Nanobody variants against a DprA winged helix domain-containing protein

The target, a DprA winged helix domain-containing protein from Rhizobiaceae (possibly one domain of it): MSRFEDIEAATLERLRALKAKPEVTINLIDMGMPLNAAGYSQEDILTVLLALEQEKIIALAPGNRLLILKDLPQ

The starting nanobody: EVQLVESGGGLVQPGGSLTLSCAASGFTSSYNVMAWYRQAPGKKRELVAAITSSGNIRYMDSVKGRFTISRDNAKNSVYLQMNSLRAEDTAVYYCARTDLIDEDQSSWGQGTLVTVSS

In silico complex, binder last:
Amino acid sequence: MSRFEDIEAATLERLRALKAKPEVTINLIDMGMPLNAAGYSQEDILTVLLALEQEKIIALAPGNRLLILKDLPQ
Amino acid sequence: EVQLVESGGGLVQPGGSLTLSCAASGFTSSYNVMAWYRQAPGKKRELVAAITSSGNIRYMDSVKGRFTISRDNAKNSVYLQMNSLRAEDTAVYYCARTDLIDEDQSSWGQGTLVTVSS
């Protein structure tokens, strides 16, 4: 399992814990701070988020918001 | 407080080029993503291109090969070179900085209008 896949899995698990479903909005700090505390760098977490945004699964928005656009991949 | 100032928007004919600039100030964190988003009238805001502090780059599919994002860390600036512009590229373009630890290190600019019209 690649390093990206590990970080992606952790990020998706955190989003699921925050009850991510289509049309839900999540505070970026609530998602990112626990992942960073668990040892993932901000760079690595942001890289995963950009991949999810490029795939239209999420959208970053003003006010430190993350909007869920689609069901999260497994 | 982080401030982002966009510039470089304007009116251009299809097939033309523009360079957008975004100058960032007031931040203390070195780990971030700088990105360009756009919003056309009546449409949702969408990611156009993003660049991480380590230089990793992503583009939306419709601009890949036509747009180039870059950053100049010495000037705390990010740029979007837009070539082969099309009418569907008409939008307000926003610069954004994202930090996952400290919300005061994140910001969005006020936007710069790009109009592609004959």
């Amino acid at each position: 399992m690649s390093r990206f896949e590990d970080i992606e899995a952790a990020t998706l698990e955190r989003l699921r814990a925050l009850k991510a479903k289509p049309e839900v909005t999540i505070n970026l700090i609530d998602m990112g701070m626990p992942l960073n505390a668990a040892g993932y760098s901000q760079e690595d977490i942001l890289t995963v988020l950009l991949a999810l945004e490029q795939e239209k699964i999420i959208a970053l928005a003003p006010g430190n918001r993350l909007l869920i656009l689609k069901d999260l991949p497994q | 407080e982080v401030q982002l100032v966009e510039s470089g928007g304007g009116l251009v004919q299809p097939g033309g080029s523009l360079t957008l600039s975004c100058a960032a100030s007031g931040f203390t964190s070195s780990y971030n993503v700088m990105a360009w988003y756009r919003q056309a009238p009546g449409k949702k805001r969408e990611l156009v291109a993003a660049i991480t502090s380590s230089g990793n780059i992503r583009y939306m599919d419709s601009v890949k090969g036509r747009f180039t994002i870059s950053r100049d860390n010495a000037k705390n600036s990010v740029y979007l070179q837009m070539n082969s512009l099309r009418a569907e590229d008409t939008a307000v373009y926003y610069c954004a900085r994202t930090d996952l630890i400290d919300e005061d290190q994140s910001s969005w600019g006020q936007g710069t209008l790009v109009t592609v019209s004959s």

The site is mostly helical. Target Leu28, Met31, Ile45, Leu46, Leu49, Leu50 and Leu60 offer a hydrophobic surface, while Gln42, Glu43, Glu53, Gln54 and Asn64 supply hydrogen bonds. The nanobody uses all three CDR loops and part of its framework. Numbering is sequential along each chain, with no antibody scheme.

All structures and effects here come from comparing computed models, and nothing is measured. Each variant is built on and compared with the template, the best design so far. Replacements always name binder residues, and the partners they touch belong to the target.

The first variant is Thr98Leu, in CDR3, where the threonine rests against Leu46. The predicted effect is positive, and this becomes the template. Leucine keeps Leu46 and also reaches Leu60, while binder Tyr31, Ser53 and Ser54 gain hydrogen bonds to Gln42 or Glu43. A longer, nonpolar side chain probably fills the space between the target leucines better.

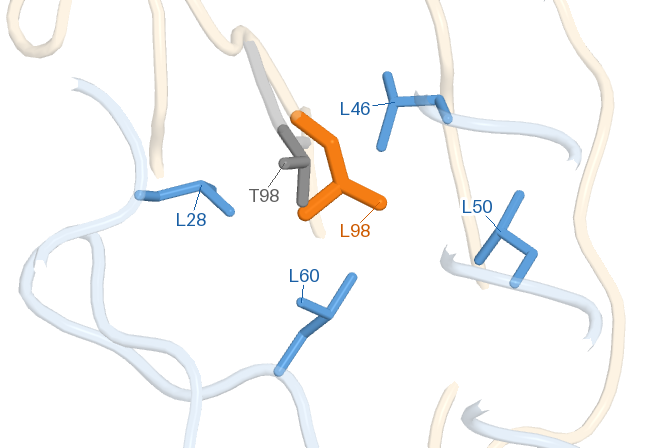
Thr98Leu near target Leu28, Leu46, Leu50 and Leu60, with the old side chain gray, the new one orange and the target blue. Only one of the repeated predictions is pictured each time, with dashes for its possible hydrogen bonds; some don't hold up in repeat predictions, and the text doesn't count them.

Next is Tyr31Phe + Tyr59Arg + Leu98Ile. Tyr31 in CDR1 hydrogen bonds to the backbone of Gln42 and Glu43, Tyr59 in CDR2 bonds through its own backbone to Gln54, and Leu98 touches Leu46 and Leu60. The predicted effect is about neutral, so the template stays. Phe31 loses the hydrogen bonds but keeps its packing, and the other two keep their partners, suggesting that the hydroxyl at 31 is dispensable.

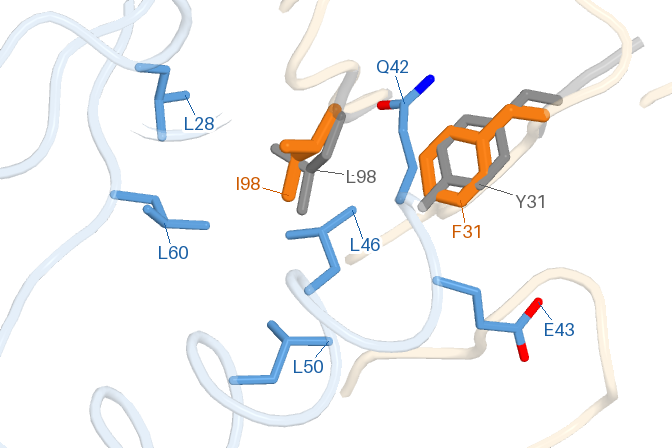
Tyr31Phe and Leu98Ile with target Gln42, Glu43, Leu46 and Leu60.

Ile101Pro changes a CDR3 residue lying against Met33, Asn36 and Gln42. It has a strongly negative predicted effect, and the nanobody can no longer be placed reliably. Proline restricts the backbone and lacks an amide hydrogen, so it may distort the loop.

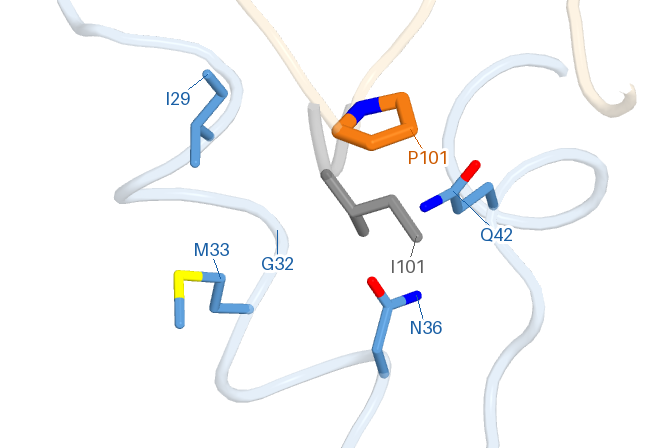
Ile101Pro beside target Met33, Asn36 and Gln42.

In Tyr31His + Ala50Leu + Ser54Asn, the tyrosine touches Gln42, Glu43 and Leu46, the alanine meets target Leu50, and the serine hydrogen bonds to Glu43. The prediction is negative. His31 retains only Gln42, the new leucine finds no stable partner, and Asn54 just grazes Glu43. A looser hold on Glu43 may contribute, though the three replacements cannot be separated.

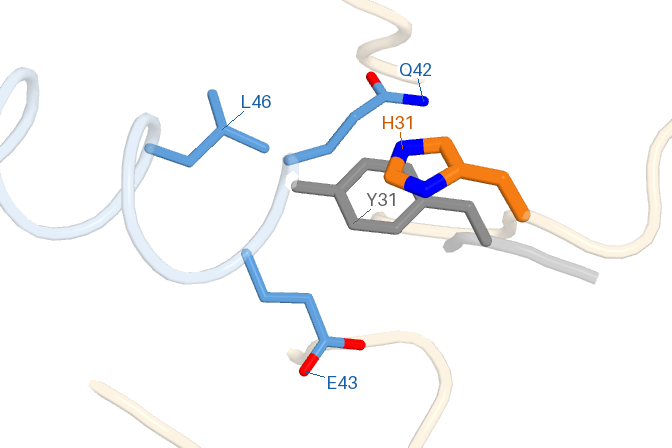
Tyr31His with target Gln42, Glu43 and Leu46.

Asn56Asp + Asp99Tyr + Leu100Asn alters two residues that hardly reach the target, along with CDR3's Leu100, which nestles among Leu28, Met31, Gln42, Ile45, Leu46 and Leu49. Here the predicted effect is strongly negative, with no dependable binding arrangement. Putting a polar amide in that largely hydrophobic pocket is a plausible cause.

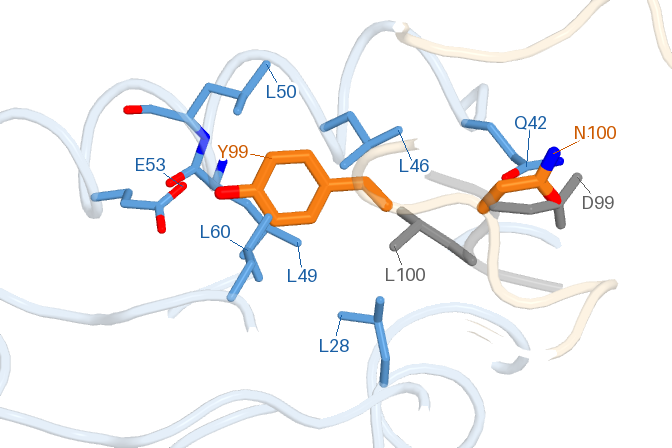
Leu100Asn and Asp99Tyr laid onto the template's pose, near target Leu28, Gln42, Leu46 and Leu49.

In Tyr31Arg + Met34Thr + Asp104Gly, only the tyrosine has steady partners, namely Gln42, Glu43 and Leu46. The predicted effect is positive, and all three replacements join Leu98 in the template. Arg31 touches only Gln42, and Thr34 and Gly104 make no lasting contact. Binder Leu100 gains Gly32, Ser53 bonds to Glu43 by its side chain instead of its backbone, and Ile101 loses Gln42. These contacts do not clearly explain the gain.

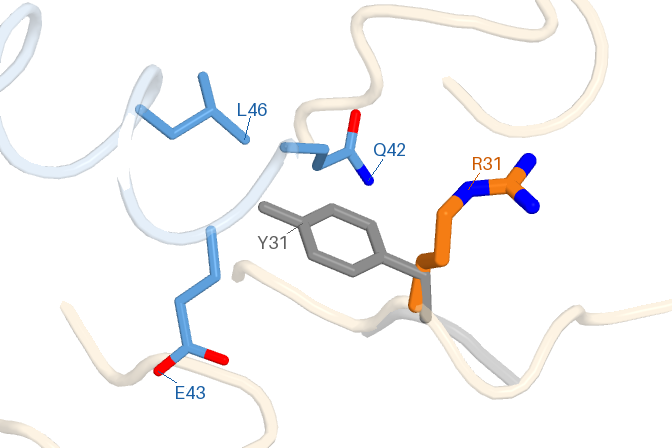
Tyr31Arg with target Gln42, Glu43 and Leu46.

Asn56Tyr + Arg58His + Leu100Tyr changes the peripheral Asn56, the pocket leucine, and CDR2's Arg58, which lies along Leu50 and Ala51 and hydrogen bonds to Gln54. A large negative effect is predicted, and no trustworthy complex emerges. The pocket may reject tyrosine's hydroxyl, histidine may lack arginine's reach, or both.

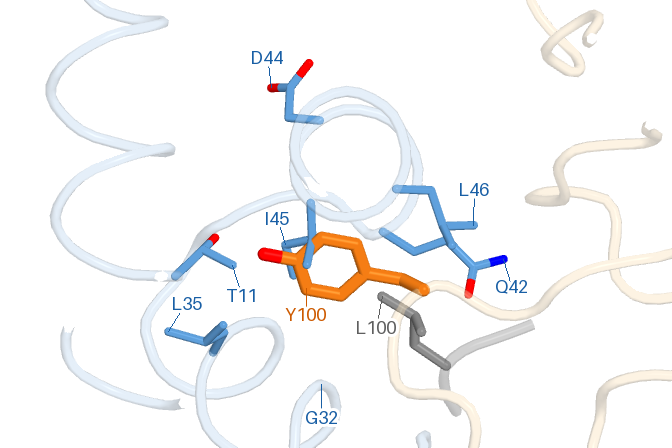
Leu100Tyr laid onto the template's pose, near target Gly32, Gln42, Ile45 and Leu46.

Val33Met + Ser53His + Ile101Thr takes one residue from each CDR, in contact with Leu46, Glu43 and Asn36 respectively. The predicted effect is strongly negative. Met33 adds Glu43 and Leu50, and Thr101 makes a backbone bond to Gln42, but His53 loses the bond to Glu43 and binder Ala50 comes off Leu50. The bulkier residues may be displacing their neighbors.

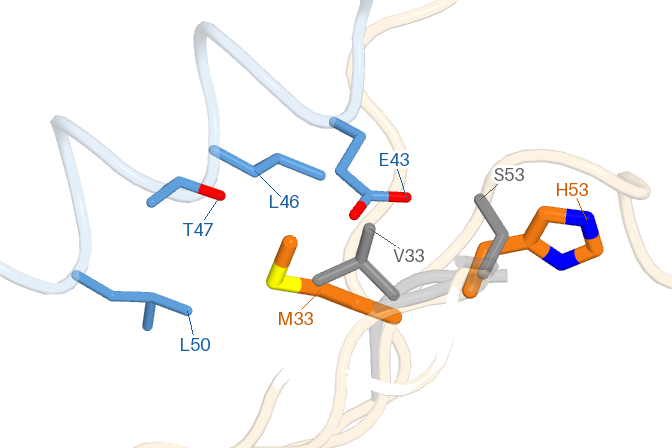
Val33Met and Ser53His with target Glu43, Leu46 and Leu50.

Leu98Asp replaces the side chain spanning Leu46 and Leu60. The prediction turns sharply negative, leaving the nanobody's placement uncertain. The likely cost is stripping water from a carboxylate to bury it among leucines.

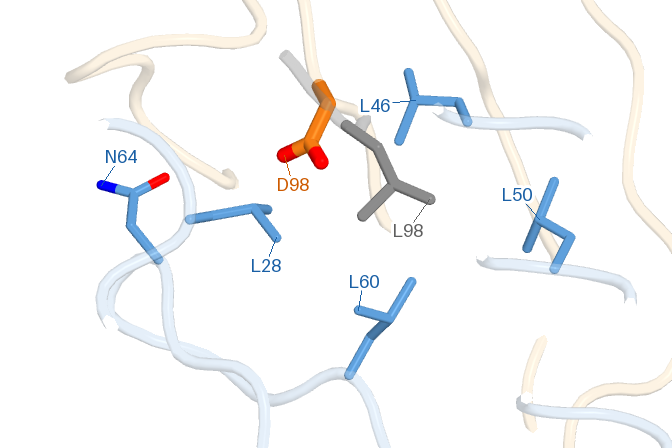
Leu98Asp laid onto the template's pose, near target Leu46, Leu50 and Leu60.

In Asn32Tyr + Arg58Val + Glu103Pro, Asn32 has no regular partner, Arg58 covers Leu50, Ala51 and Gln54, and CDR3's Glu103 touches Ile29 and Asn64. The predicted effect is large and negative. Tyr32 brushes Gln42 and Pro103 stays with both partners, but Val58 keeps only packing against Gln54. Binder Arg45 also nears the like-charged target Arg65. Lost coverage and repulsion could both matter.

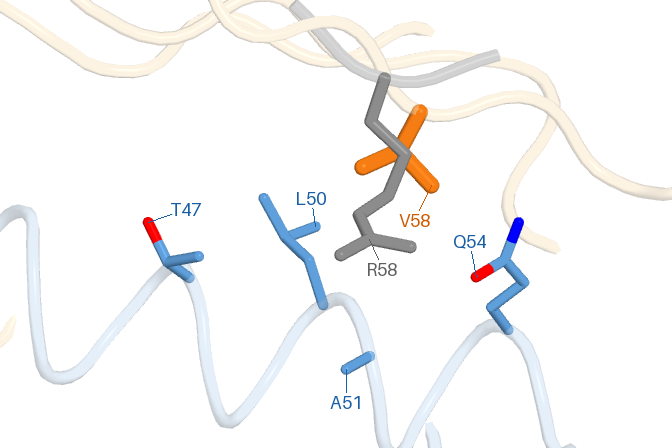
Arg58Val facing target Thr47, Leu50, Ala51 and Gln54.

Val33Met + Tyr59Asn + Leu100Met changes the valine on Leu46, the tyrosine whose backbone bonds to Gln54, and the pocket leucine. This comes out negative in the prediction. Met100 keeps most pocket contacts, Asn59 loses the bond, and Met33 again reaches Leu50 as binder Ala50 leaves it. The cost may therefore lie outside the pocket.

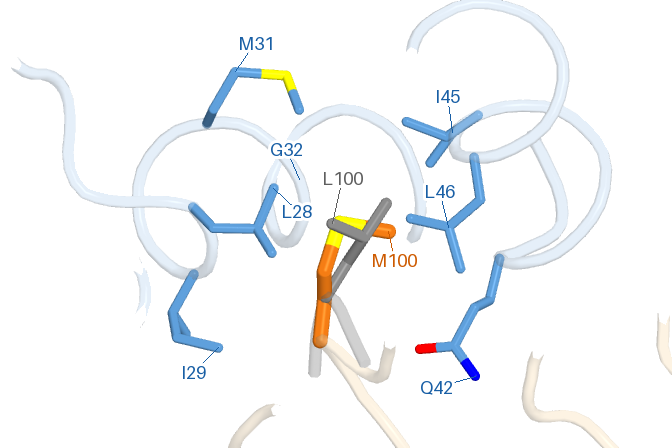
Leu100Met among target Leu28, Met31, Gly32, Ile45 and Leu46.

Leu100Ser changes only the residue contacting Leu28, Met31, Gly32, Gln42, Ile45 and Leu46. Its predicted effect is strongly negative, and the model settles on no convincing complex. Serine is probably too small and polar for the pocket, which points to Leu100 as an anchor.

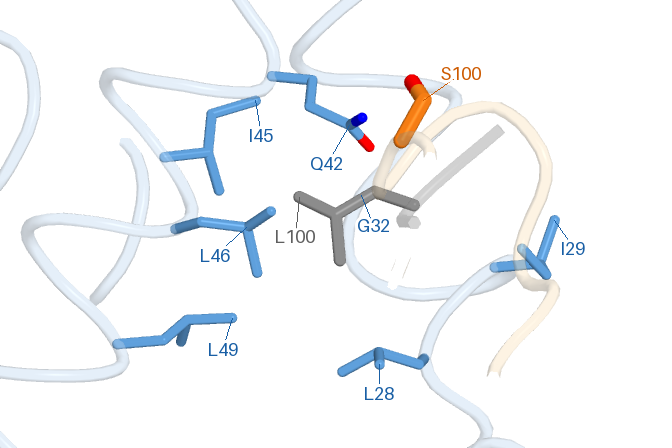
Leu100Ser laid onto the template's pose, near target Leu28, Gln42, Ile45 and Leu46.

Thr52Ser + Arg58Val + Ile101Arg replaces a CDR2 threonine bonded to Glu43, the arginine across Leu50, Ala51 and Gln54, and the isoleucine on Asn36. The prediction is heavily negative. Ser52 preserves the threonine's contacts, whereas Val58 reaches only Gln54 and Arg101 trades Asn36 for a backbone bond to Gln42. Positions 58 and 101 are thus the likelier causes.

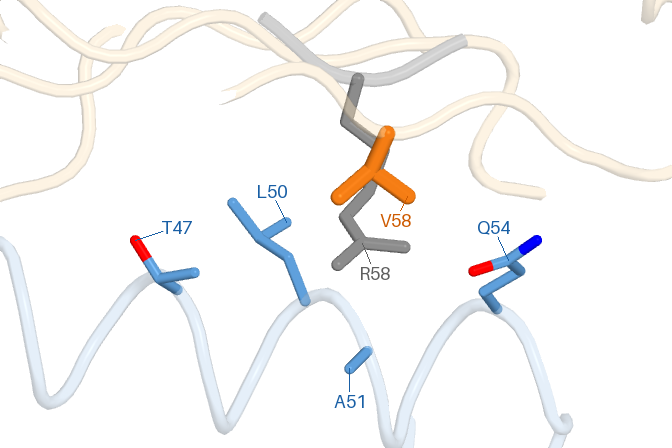
Arg58Val with target Leu50, Ala51 and Gln54.

In Arg31Gln + Ser54Lys + Leu100Phe, the old residues touch Gln42, bond to Glu43 and fill the pocket, respectively. Essentially no change is predicted, and the template is kept. Phe100 occupies the pocket, adding Ile29 and Met33 but losing Met31. Lys54 retains the backbone bond to Glu43, and Gln31 scarcely meets Gln42. Binder Glu103 and Ser106 lose Asn64, so gains and losses may cancel.

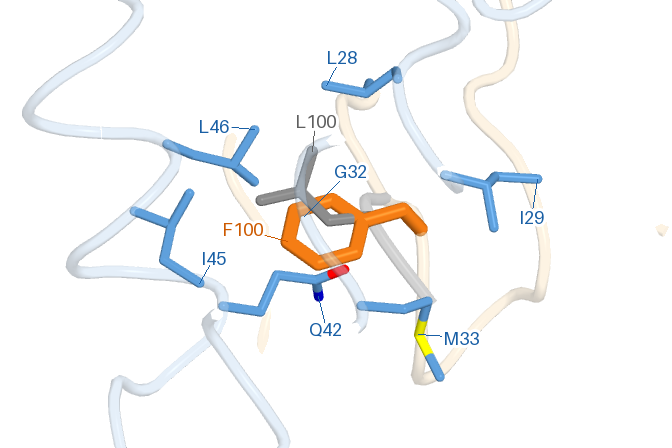
Leu100Phe among target Leu28, Ile29, Met33, Ile45 and Leu46.

Leu98Trp puts an aromatic side chain at the position touching Leu46 and Leu60. The predicted effect is strongly negative, with no credible placement on the target. Since leucine and isoleucine both fit, tryptophan is probably too big.

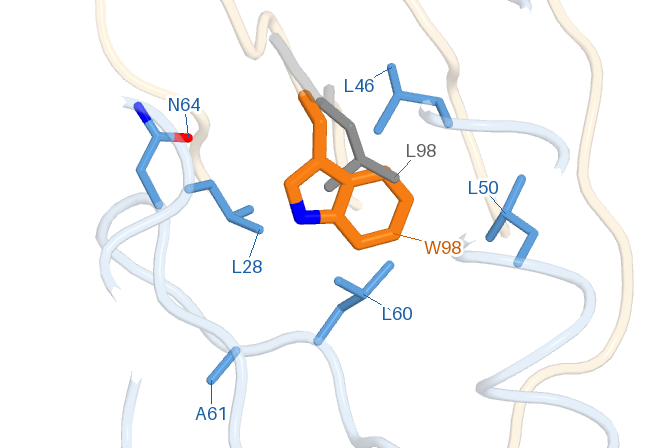
Leu98Trp with target Leu28, Leu46, Leu50 and Leu60.

In Thr52Lys + Asn56Tyr + Glu103Tyr, Thr52 bonds to Glu43, Asn56 skims it, and Glu103 rests on Ile29 and Asn64. A negative effect is predicted, despite several new contacts. Lys52 forms a salt bridge with Asp44, binder Arg31 forms one with Glu43, Tyr56 reaches Thr47, and Tyr103 bonds to Asn27. However, binder positions 52 and 54 give up hydrogen bonding to Glu43, the latter through its backbone, which may outweigh those additions.

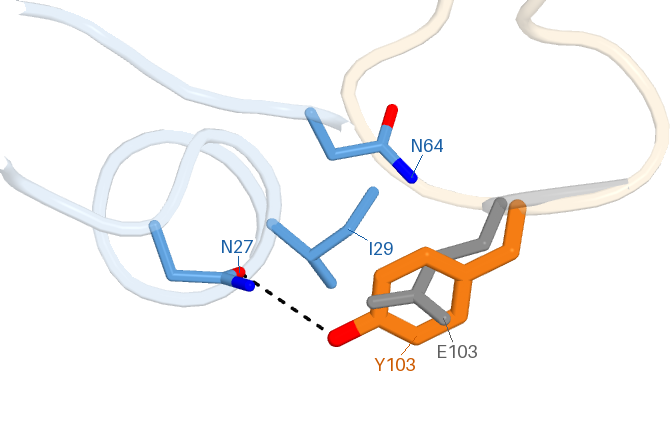
Glu103Tyr beside target Asn27, Ile29 and Asn64.

Asp99Ser + Ile101Ser + Glu103Ser shortens CDR3 residues that contact Gln42, Asn36, and Ile29 with Asn64, respectively. The predicted effect is negative. Ser99 still bonds to Gln42, but the other serines make little or no contact, and binder Leu100 loses Met31 and Gly32. The longer side chains may help seat the anchor.

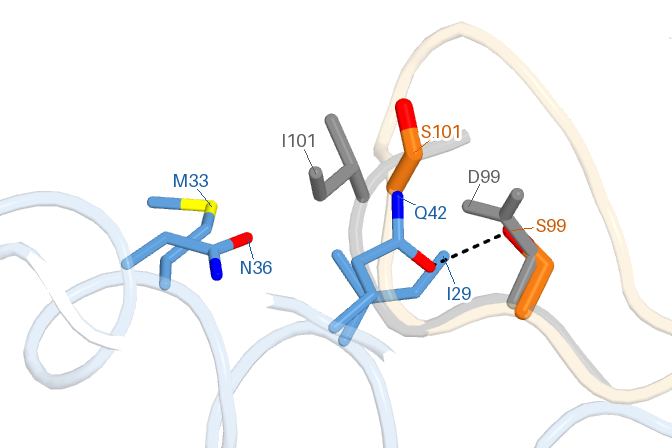
Asp99Ser and Ile101Ser with target Ile29, Met33, Asn36 and Gln42.

The best design overall is Tyr31Arg + Met34Thr + Thr98Leu + Asp104Gly. Relative to the start, its predicted effect is strongly positive, and its interface is modelled with confidence.

Its sequence: EVQLVESGGGLVQPGGSLTLSCAASGFTSSRNVTAWYRQAPGKKRELVAAITSSGNIRYMDSVKGRFTISRDNAKNSVYLQMNSLRAEDTAVYYCARLDLIDEGQSSWGQGTLVTVSS

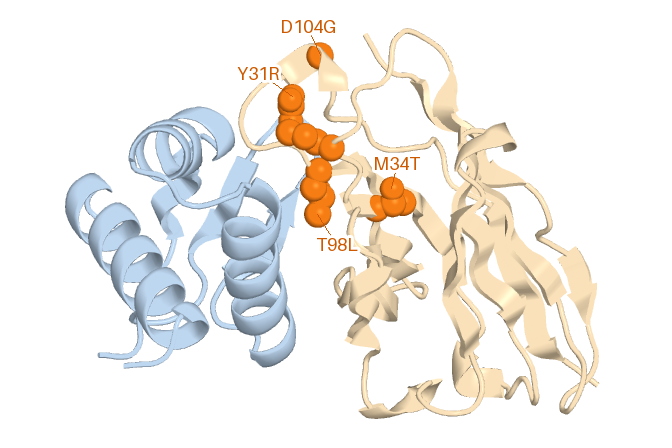
The whole final complex, with the target pale blue, the binder pale orange and the side chains that differ from the start as orange spheres.

For this target, the predictions favor a CDR3 with well-fitted hydrophobic side chains at 98 and 100. Position 98 suits a medium aliphatic residue between target Leu46 and Leu60, with leucine preferred to threonine and isoleucine apparently tolerated. Position 100 suits leucine, and phenylalanine is accommodated in one combination. Single replacements argue against aspartate or tryptophan at 98, serine at 100 and proline at 101.

Around that core, the evidence comes from combined replacements and is less certain. The predictions favor small hydroxyl residues at binder 52 to 54 for target Glu43, a long arginine at 58 across target Leu50, Ala51 and Gln54, compact residues at 33 and 50, and isoleucine at 101, while position 31 is more permissive. Framework Tyr37 and Leu47 on target Glu53, and Trp108 on target Leu60 to Pro62, complete the interface but are untested. Avoid adding peripheral contacts at the expense of the hydrophobic fit or the hydrogen bonds to Glu43.